# Nanobody design against a DUF3805 domain-containing protein

The target was a DUF3805 domain-containing protein from Gammaproteobacteria, possibly a single domain of a longer chain.

Target sequence: MTTANHPLWTAHCPQDWVMETDEDSVLLYDPDNGVGTLEISCFCKEDGSTTAEELLDLAADTIASGARRMDVNLGGMDGLLFFYTEEGMAWKEWYLAAGSCIFFITYDCPEELEGAEDDELVEIIGSLKIK

Starting nanobody (VHH): QVKLQQSGGGLVQPGGSLRLSCAASESVPGIIGDGWYRQAPGNQRELVATIYSNGDWFYADSVKGRFTISRDNAKNTVYLQMNNLEPGDTAVYYCNLEVRVSKDEKVDYWGQGTQVTVSS

Here is the predicted structure of the unmutated complex.
């Protein structure tokens, strides 16, 4: 396990995974043996805790699309997970409340490989900490 | 080979409660997580709830607030507490145990299935 480090947060990821910063988000993937890409974005407000209503508002388009969803708690963060397939790719979206912050996280991989990295994703996301 | 023995289930009226149990035949190193799935006739098996060894959990939207997954590590048993049951919860319920056996290999074990019927 190595540490993915961002100004606002940290996470642990598998040693073979690399971290790339893309403007305000972070991409995590295994360049040699991986099948998909995890992207982590974090947004924080000055006052108040993130509410369940705020998560639903941010996810409004995905909800309207009819994507299958689950209620989750990952790393102590309550939130929503959505699943859908688009153009041969399997997608996951997480909306997680972290104090005054929201993690918006996506993952995509070829549809035929769906689930191959799920345990790694849970481990990485469950290790997220706001600094 | 690990065997999962399910118990609980049966016939219950709407609004009732049941607790499903899934006991592993032996202690298993490398547990990633436990899940409960269900399958109604004519449908695909769907995930109901998952609990991971790191404490993370997932619930299907349809059962959140009514169902609770939990694990007793000392008894090698995972539970699904089902409250406020509805006719739409009628299905065969299966437990799943996912284990990492090597860096590149994972194994799923499945229970035999337990019928839950919520009469209208």
């Amino acid at each position: 396990m190595t540490t993915a480090n961002h100004p606002l947060w940290t996470a642990h990821c598998p040693q073979d995974w690399v971290m790339e910063t893309d403007e305000d988000s972070v991409l995590l993937y295994d360049p040699d043996n991986g099948v998909g890409t995890l992207e982590i974005s974090c947004f924080c407000k000055e006052d108040g805790s993130t509410t369940a209503e705020e998560l639903l508002d941010l996810a409004a388009d995905t909800i309207a699309s009819g994507a299958r969803r689950m209620d989750v708690n990952l790393g102590g963060m309550d939130g929503l997970l959505f699943f859908y397939t688009e153009e041969g790719m399997a997608w996951k979206e997480w909306y997680l409340a972290a104090g005054s912050c929201i993690f918006f996280i996506t993952y995509d991989c070829p549809e035929e490989l769906e689930g191959a990295e799920d345990d790694e994703l849970v481990e990485i996301i469950g290790s997220l900490k706001i600094k | 080979q690990v065997k999962l023995q399910q118990s609980g289930g049966g016939l219950v009226q709407p609004g009732g409660s049941l607790r499903l149990s899934c006991a592993a035949s032996e202690s298993v190193p490398g547990i990633i997580g436990d899940g409960w799935y269900r399958q109604a006739p004519g449908n695909q098996r769907e995930l109901v709830a998952t609990i991971y060894s790191n404490g993370d959990w997932f619930y299907a939207d349809s059962v959140k607030g009514r169902f609770t997954i939990s694990r007793d590590n000392a008894k090698n048993t995972v539970y699904l507490q089902m409250n406020n049951l509805e006719p739409g919860d009628t299905a065969v319920y299966y437990c799943n145990l996912e284990v990492r056996v090597s860096k590149d290999e994972k194994v799923d074990y499945w229970g035999q299935g337990t019928q839950v019927t919520v009469s209208s």

Both chains are numbered sequentially, without an antibody numbering scheme. The site combined a strand at target R69 to L74, a hydrophobic patch including M70, V72, L74, L81 and V122, and an acidic helical stretch with D119, E120 and E123. The nanobody's CDR2 lay along the strand, and CDR3 faced the helix. Every structure and effect described here was computed, and none was measured.

## CDR3 and the acidic helix

The first design carried E98R/V107D. Binder E98 had sat near the like charge of target D119, while V107 had no stable contact. The pair ranked better than the start and became the working design. R98 formed a salt bridge with D119, binder Y52 gained a hydrogen bond to that same residue, and D107 made no lasting contact. Turning repulsion into attraction is the likely explanation, although the two replacements were not tested separately.

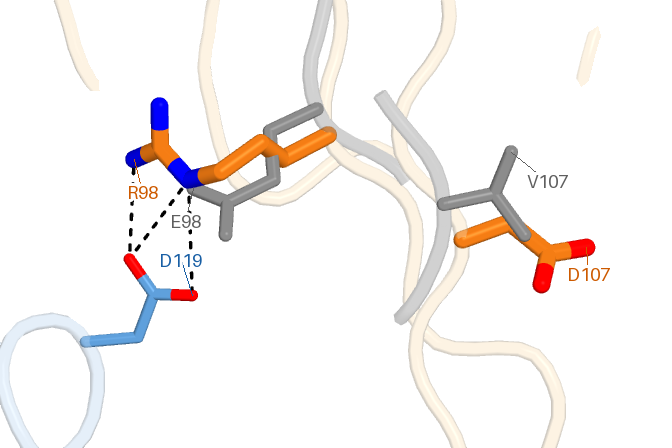
E98R/V107D with target D119, showing old side chains in gray, new ones in orange and target residues in blue. Only one of the repeated predictions is pictured each time, with dashes for its possible hydrogen bonds; the description keeps to bonds found in a majority of the models.

## CDR2 along the strand and hydrophobic patch

D56S replaced a binder aspartate that rested against target L74 and V122 and hydrogen-bonded to the G75 backbone. It was predicted to be beneficial and was kept. S56 retained only the L74 contact, so added interactions cannot explain the gain. A small neutral residue may be easier than a carboxylate to place beside hydrophobic groups on an acidic target.

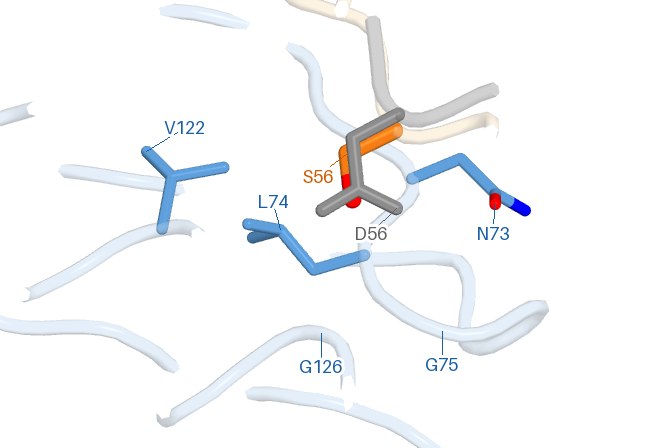
D56S with target N73, L74, G75, V122 and G126.

In F58R/Y59E, the outgoing phenylalanine had covered target M70, V72, L74, L81 and V122, and the tyrosine had shared a backbone hydrogen bond with D71. This design scored below the working design and was dropped. The nanobody adopted a different pose, with R58 against target P7 and E59 without a regular partner. The hydrophobic patch probably disfavored a charge, though E59 may also have been repelled by D71.

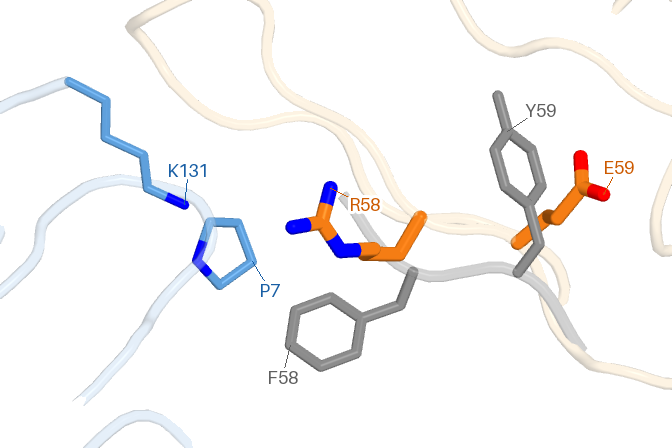
F58R/Y59E with target P7 and K131, the old binder overlaid on the new pose.

G33L/N54D/F58M changed that same phenylalanine, along with G33, which had no stable contact, and N54, which grazed target V122, E123 and G126. The combination ranked better and became the working design. M58 lay against M70, V72 and L81, L33 brushed D119, and D54 had no persistent contact. Elsewhere, binder S56 gained a hydrogen bond to the G75 backbone and K106 packed against D119, while Y52 lost its contacts with D119. Methionine appeared to suit the patch, but no single replacement can take the credit.

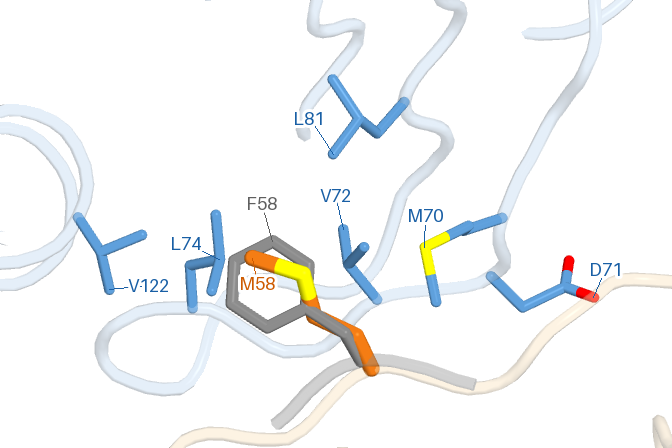
F58M with target M70, D71, V72, L74, L81 and V122.

Binder W57 lay across target D71, V72 and N73, with a backbone hydrogen bond to N73. The replacement W57Y was predicted to be neutral, so tryptophan stayed. Y57 kept both the hydrogen bond and the packing on N73, suggesting that a smaller aromatic ring was enough.

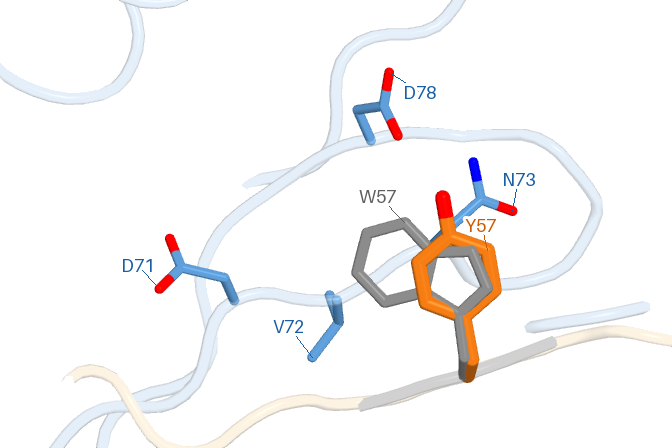
W57Y with target D71, V72, N73 and D78.

## The strand's end and the CDR1 and CDR3 loops

S56V/R98Y/K106R altered three binder contacts: S56 with L74 and the G75 backbone, R98 with D119, and K106 with D119 and E120. It ranked far worse than the working design, and no reliable pose emerged. Losing the serine hydroxyl and the charge at 98 could both have mattered, but the effects cannot be separated.

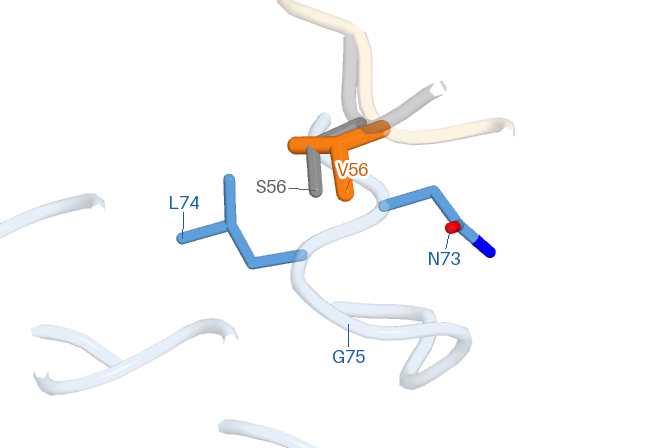
S56V with target N73, L74 and G75, the variant overlaid on the earlier design's pose.

On its own, S56W exchanged the small residue beside L74 and G75 for the largest one. It was predicted to be harmful. W56 touched more of the target (L74, G75, V122 and G126), and binder R100 gained a salt bridge with E123, but the hydrogen bond to G75 disappeared. The extra bulk probably fitted this spot less well than a small polar group.

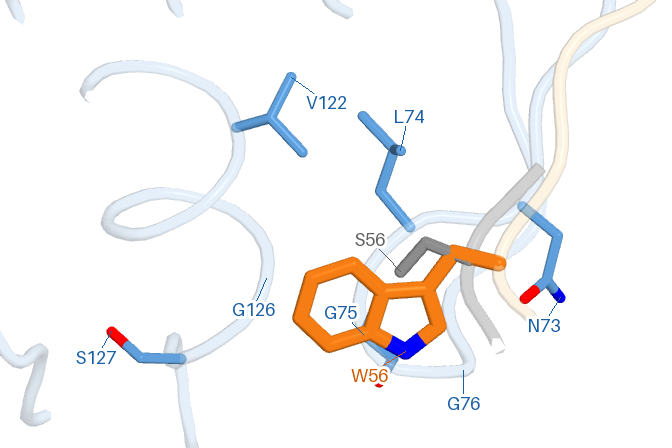
S56W with target N73, L74, G75, G76, V122, G126 and S127.

P29S changed a CDR1 proline that had no consistent target contact. It ranked about level with the working design and was not adopted. S29 also stayed off the target, as fits a position outside the interface.

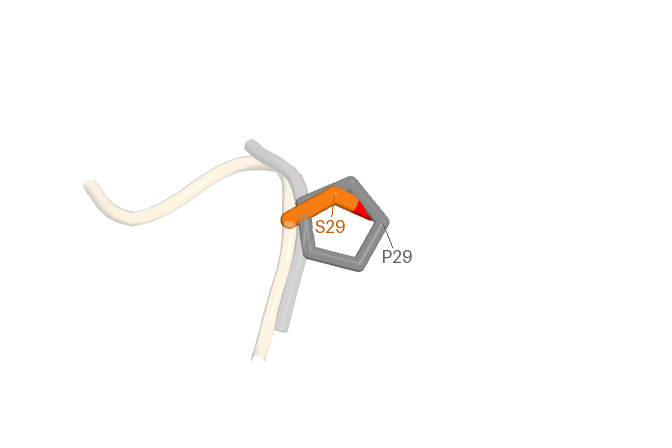
P29S, with no target residue near enough to be drawn.

K106Y replaced the binder lysine that packed against D119 and formed salt bridges with D119 and E120. The design scored below the working design. Y106 only skimmed D119, and both salt bridges were gone. Because this was a lone replacement, it gave the clearest evidence that the acidic helix favors a positive charge here.

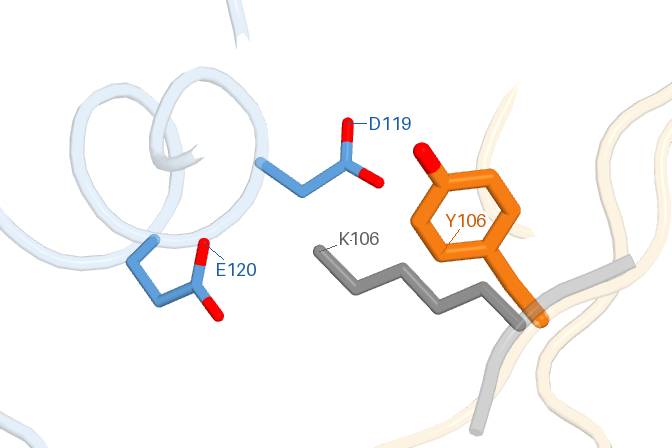
K106Y with target D119 and E120.

## The CDR2 core and its neighbors

S56Y/M58I/K106Y combined that lysine replacement with changes to S56, beside L74 and G75, and M58, on M70, V72 and L81. It was predicted to be strongly deleterious and yielded no dependable pose. K106Y and a large aromatic at 56 had each been unfavorable alone, so the result says little about isoleucine at 58.

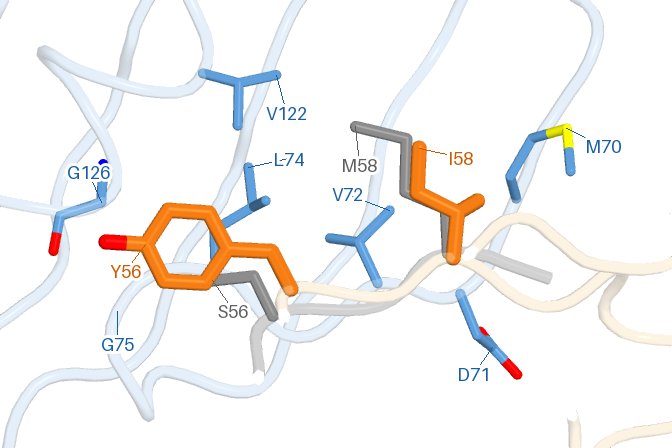
S56Y/M58I with target M70, D71, V72, L74, G75, V122 and G126.

Next came S56H/W57G/R100P. Binder S56 and W57 had together contacted target D71 to G75, while R100 only lightly touched E120 and E123. The design scored far below the working design and could not be placed with confidence. Glycine would remove the ring's packing and loosen the backbone, while proline might distort CDR3, but neither was isolated.

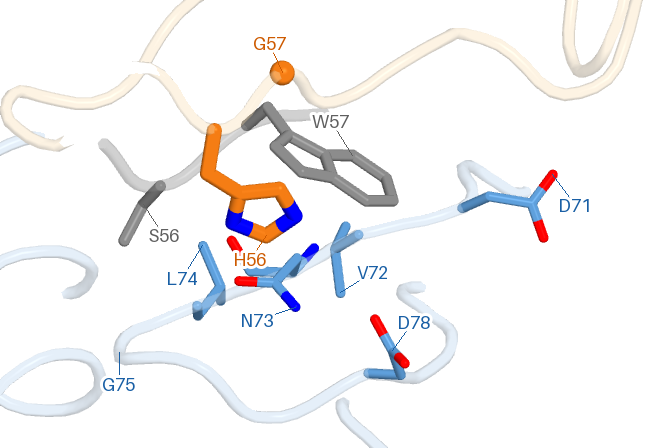
W57G/S56H with target D71, V72, N73, L74, G75 and D78, the variant overlaid on the earlier design's pose.

W57M/M58R changed both the ring over D71 to N73 and the methionine on M70, V72 and L81. The prediction was that this would be very damaging, and the pose was uncertain. Both designs containing R58 fared poorly, consistent with a cost for burying charge in the patch, although each carried a second replacement.

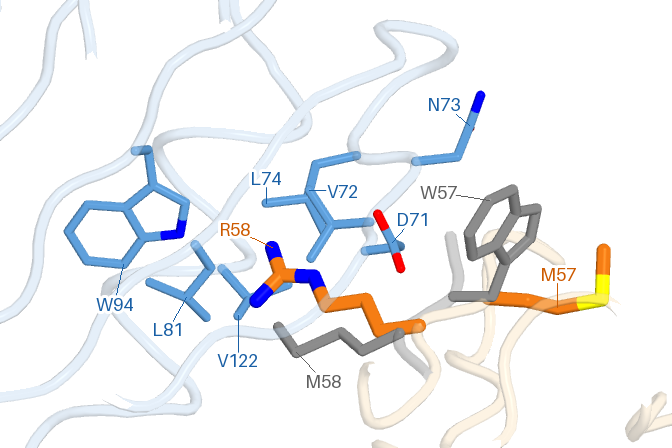
M58R/W57M with target D71, V72, N73, L74, L81, W94 and V122, the variant overlaid on the earlier design's pose.

W57L put an aliphatic side chain in place of the ring lying over D71, V72 and N73. It ranked worse than the working design. L57 preserved the backbone hydrogen bond to N73 but lost the packing. Since tyrosine had been tolerated, a flat ring seems to cover this strand better than leucine does.

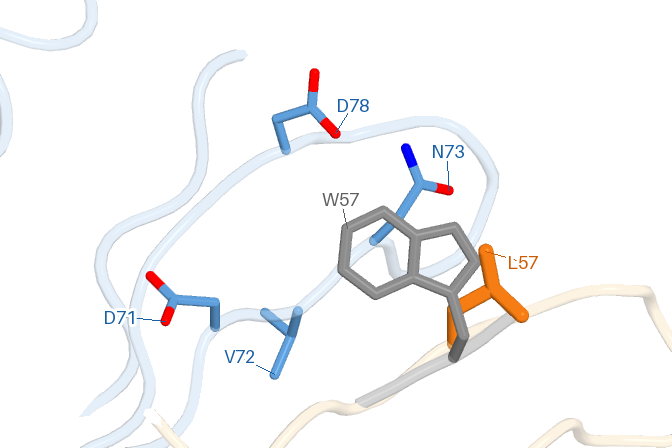
W57L with target D71, V72, N73 and D78.

S56R/Y59W replaced the serine at L74 and G75 and the tyrosine whose backbone paired with D71. It scored far below the working design. R56 lay against L74 and V122, hydrogen-bonding to the V122 backbone instead of G75, while W59 kept the D71 bond. Binder E46 gained contact with target R68, but three binder–target contacts vanished: I32 with D119, M58 with L81, and the K103 salt bridge with D16. The larger side chains may have shifted the nanobody on the site.

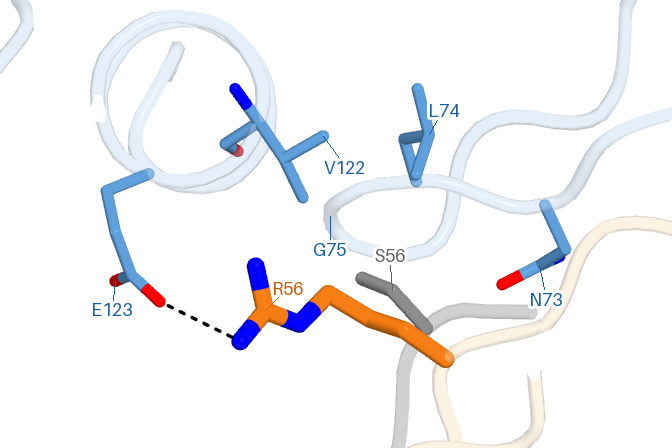
S56R with target N73, L74, G75, V122 and E123.

Y52S/S56R/R98K changed the binder tyrosine resting on V122, the serine at L74 and G75, and the arginine paired with D119. It was predicted to be highly damaging, with no trustworthy pose. Lysine preserved the charge at 98, so lost packing at 52 and bulk at 56 are plausible causes, though none of the three can be singled out.

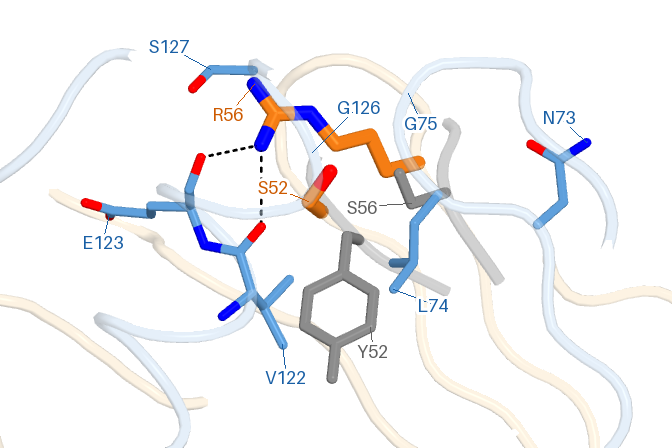
S56R/Y52S with target N73, L74, G75, V122, E123, G126 and S127.

## The complete interface

The best design carried G33L/N54D/D56S/F58M/E98R/V107D. It ranked far better than the start and had a confidently predicted interface.

Its sequence: QVKLQQSGGGLVQPGGSLRLSCAASESVPGIILDGWYRQAPGNQRELVATIYSDGSWMYADSVKGRFTISRDNAKNTVYLQMNNLEPGDTAVYYCNLRVRVSKDEKDDYWGQGTQVTVSS

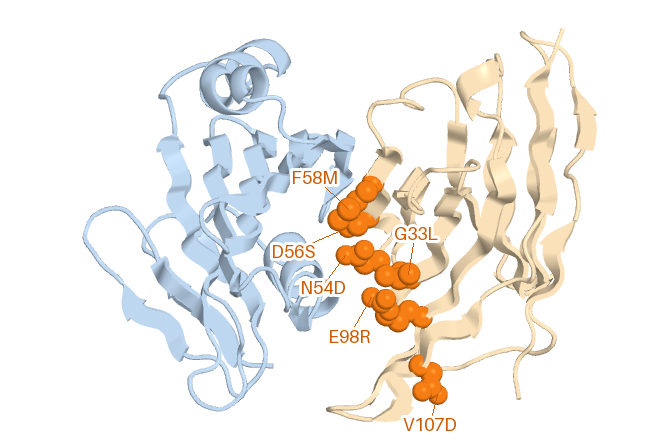
The whole final complex, with the target pale blue, the binder pale orange and side chains that differ from the start as orange spheres.

The predictions favored a CDR2 that pairs with the target strand, through backbone hydrogen bonds from binder 57 to N73 and from 59 to D71. They preferred a small neutral serine at 56, an aromatic ring at 57, and a hydrophobic residue such as methionine at 58, over M70, V72 and L81. Around this core, binder Y52 rested on V122, I32 on D119, L47 on M70 and K64 on D71, while D61 paired with R69.

On the acidic side, the predictions favored positive CDR3 residues: R98 at D119 and K106 at D119 and E120, with K103 also reaching D16. They argued against bulk or negative charge at 56, leucine at 57 and loss of the charge at 106. Less directly, they also disfavored arginine at 58 and an acid at 98.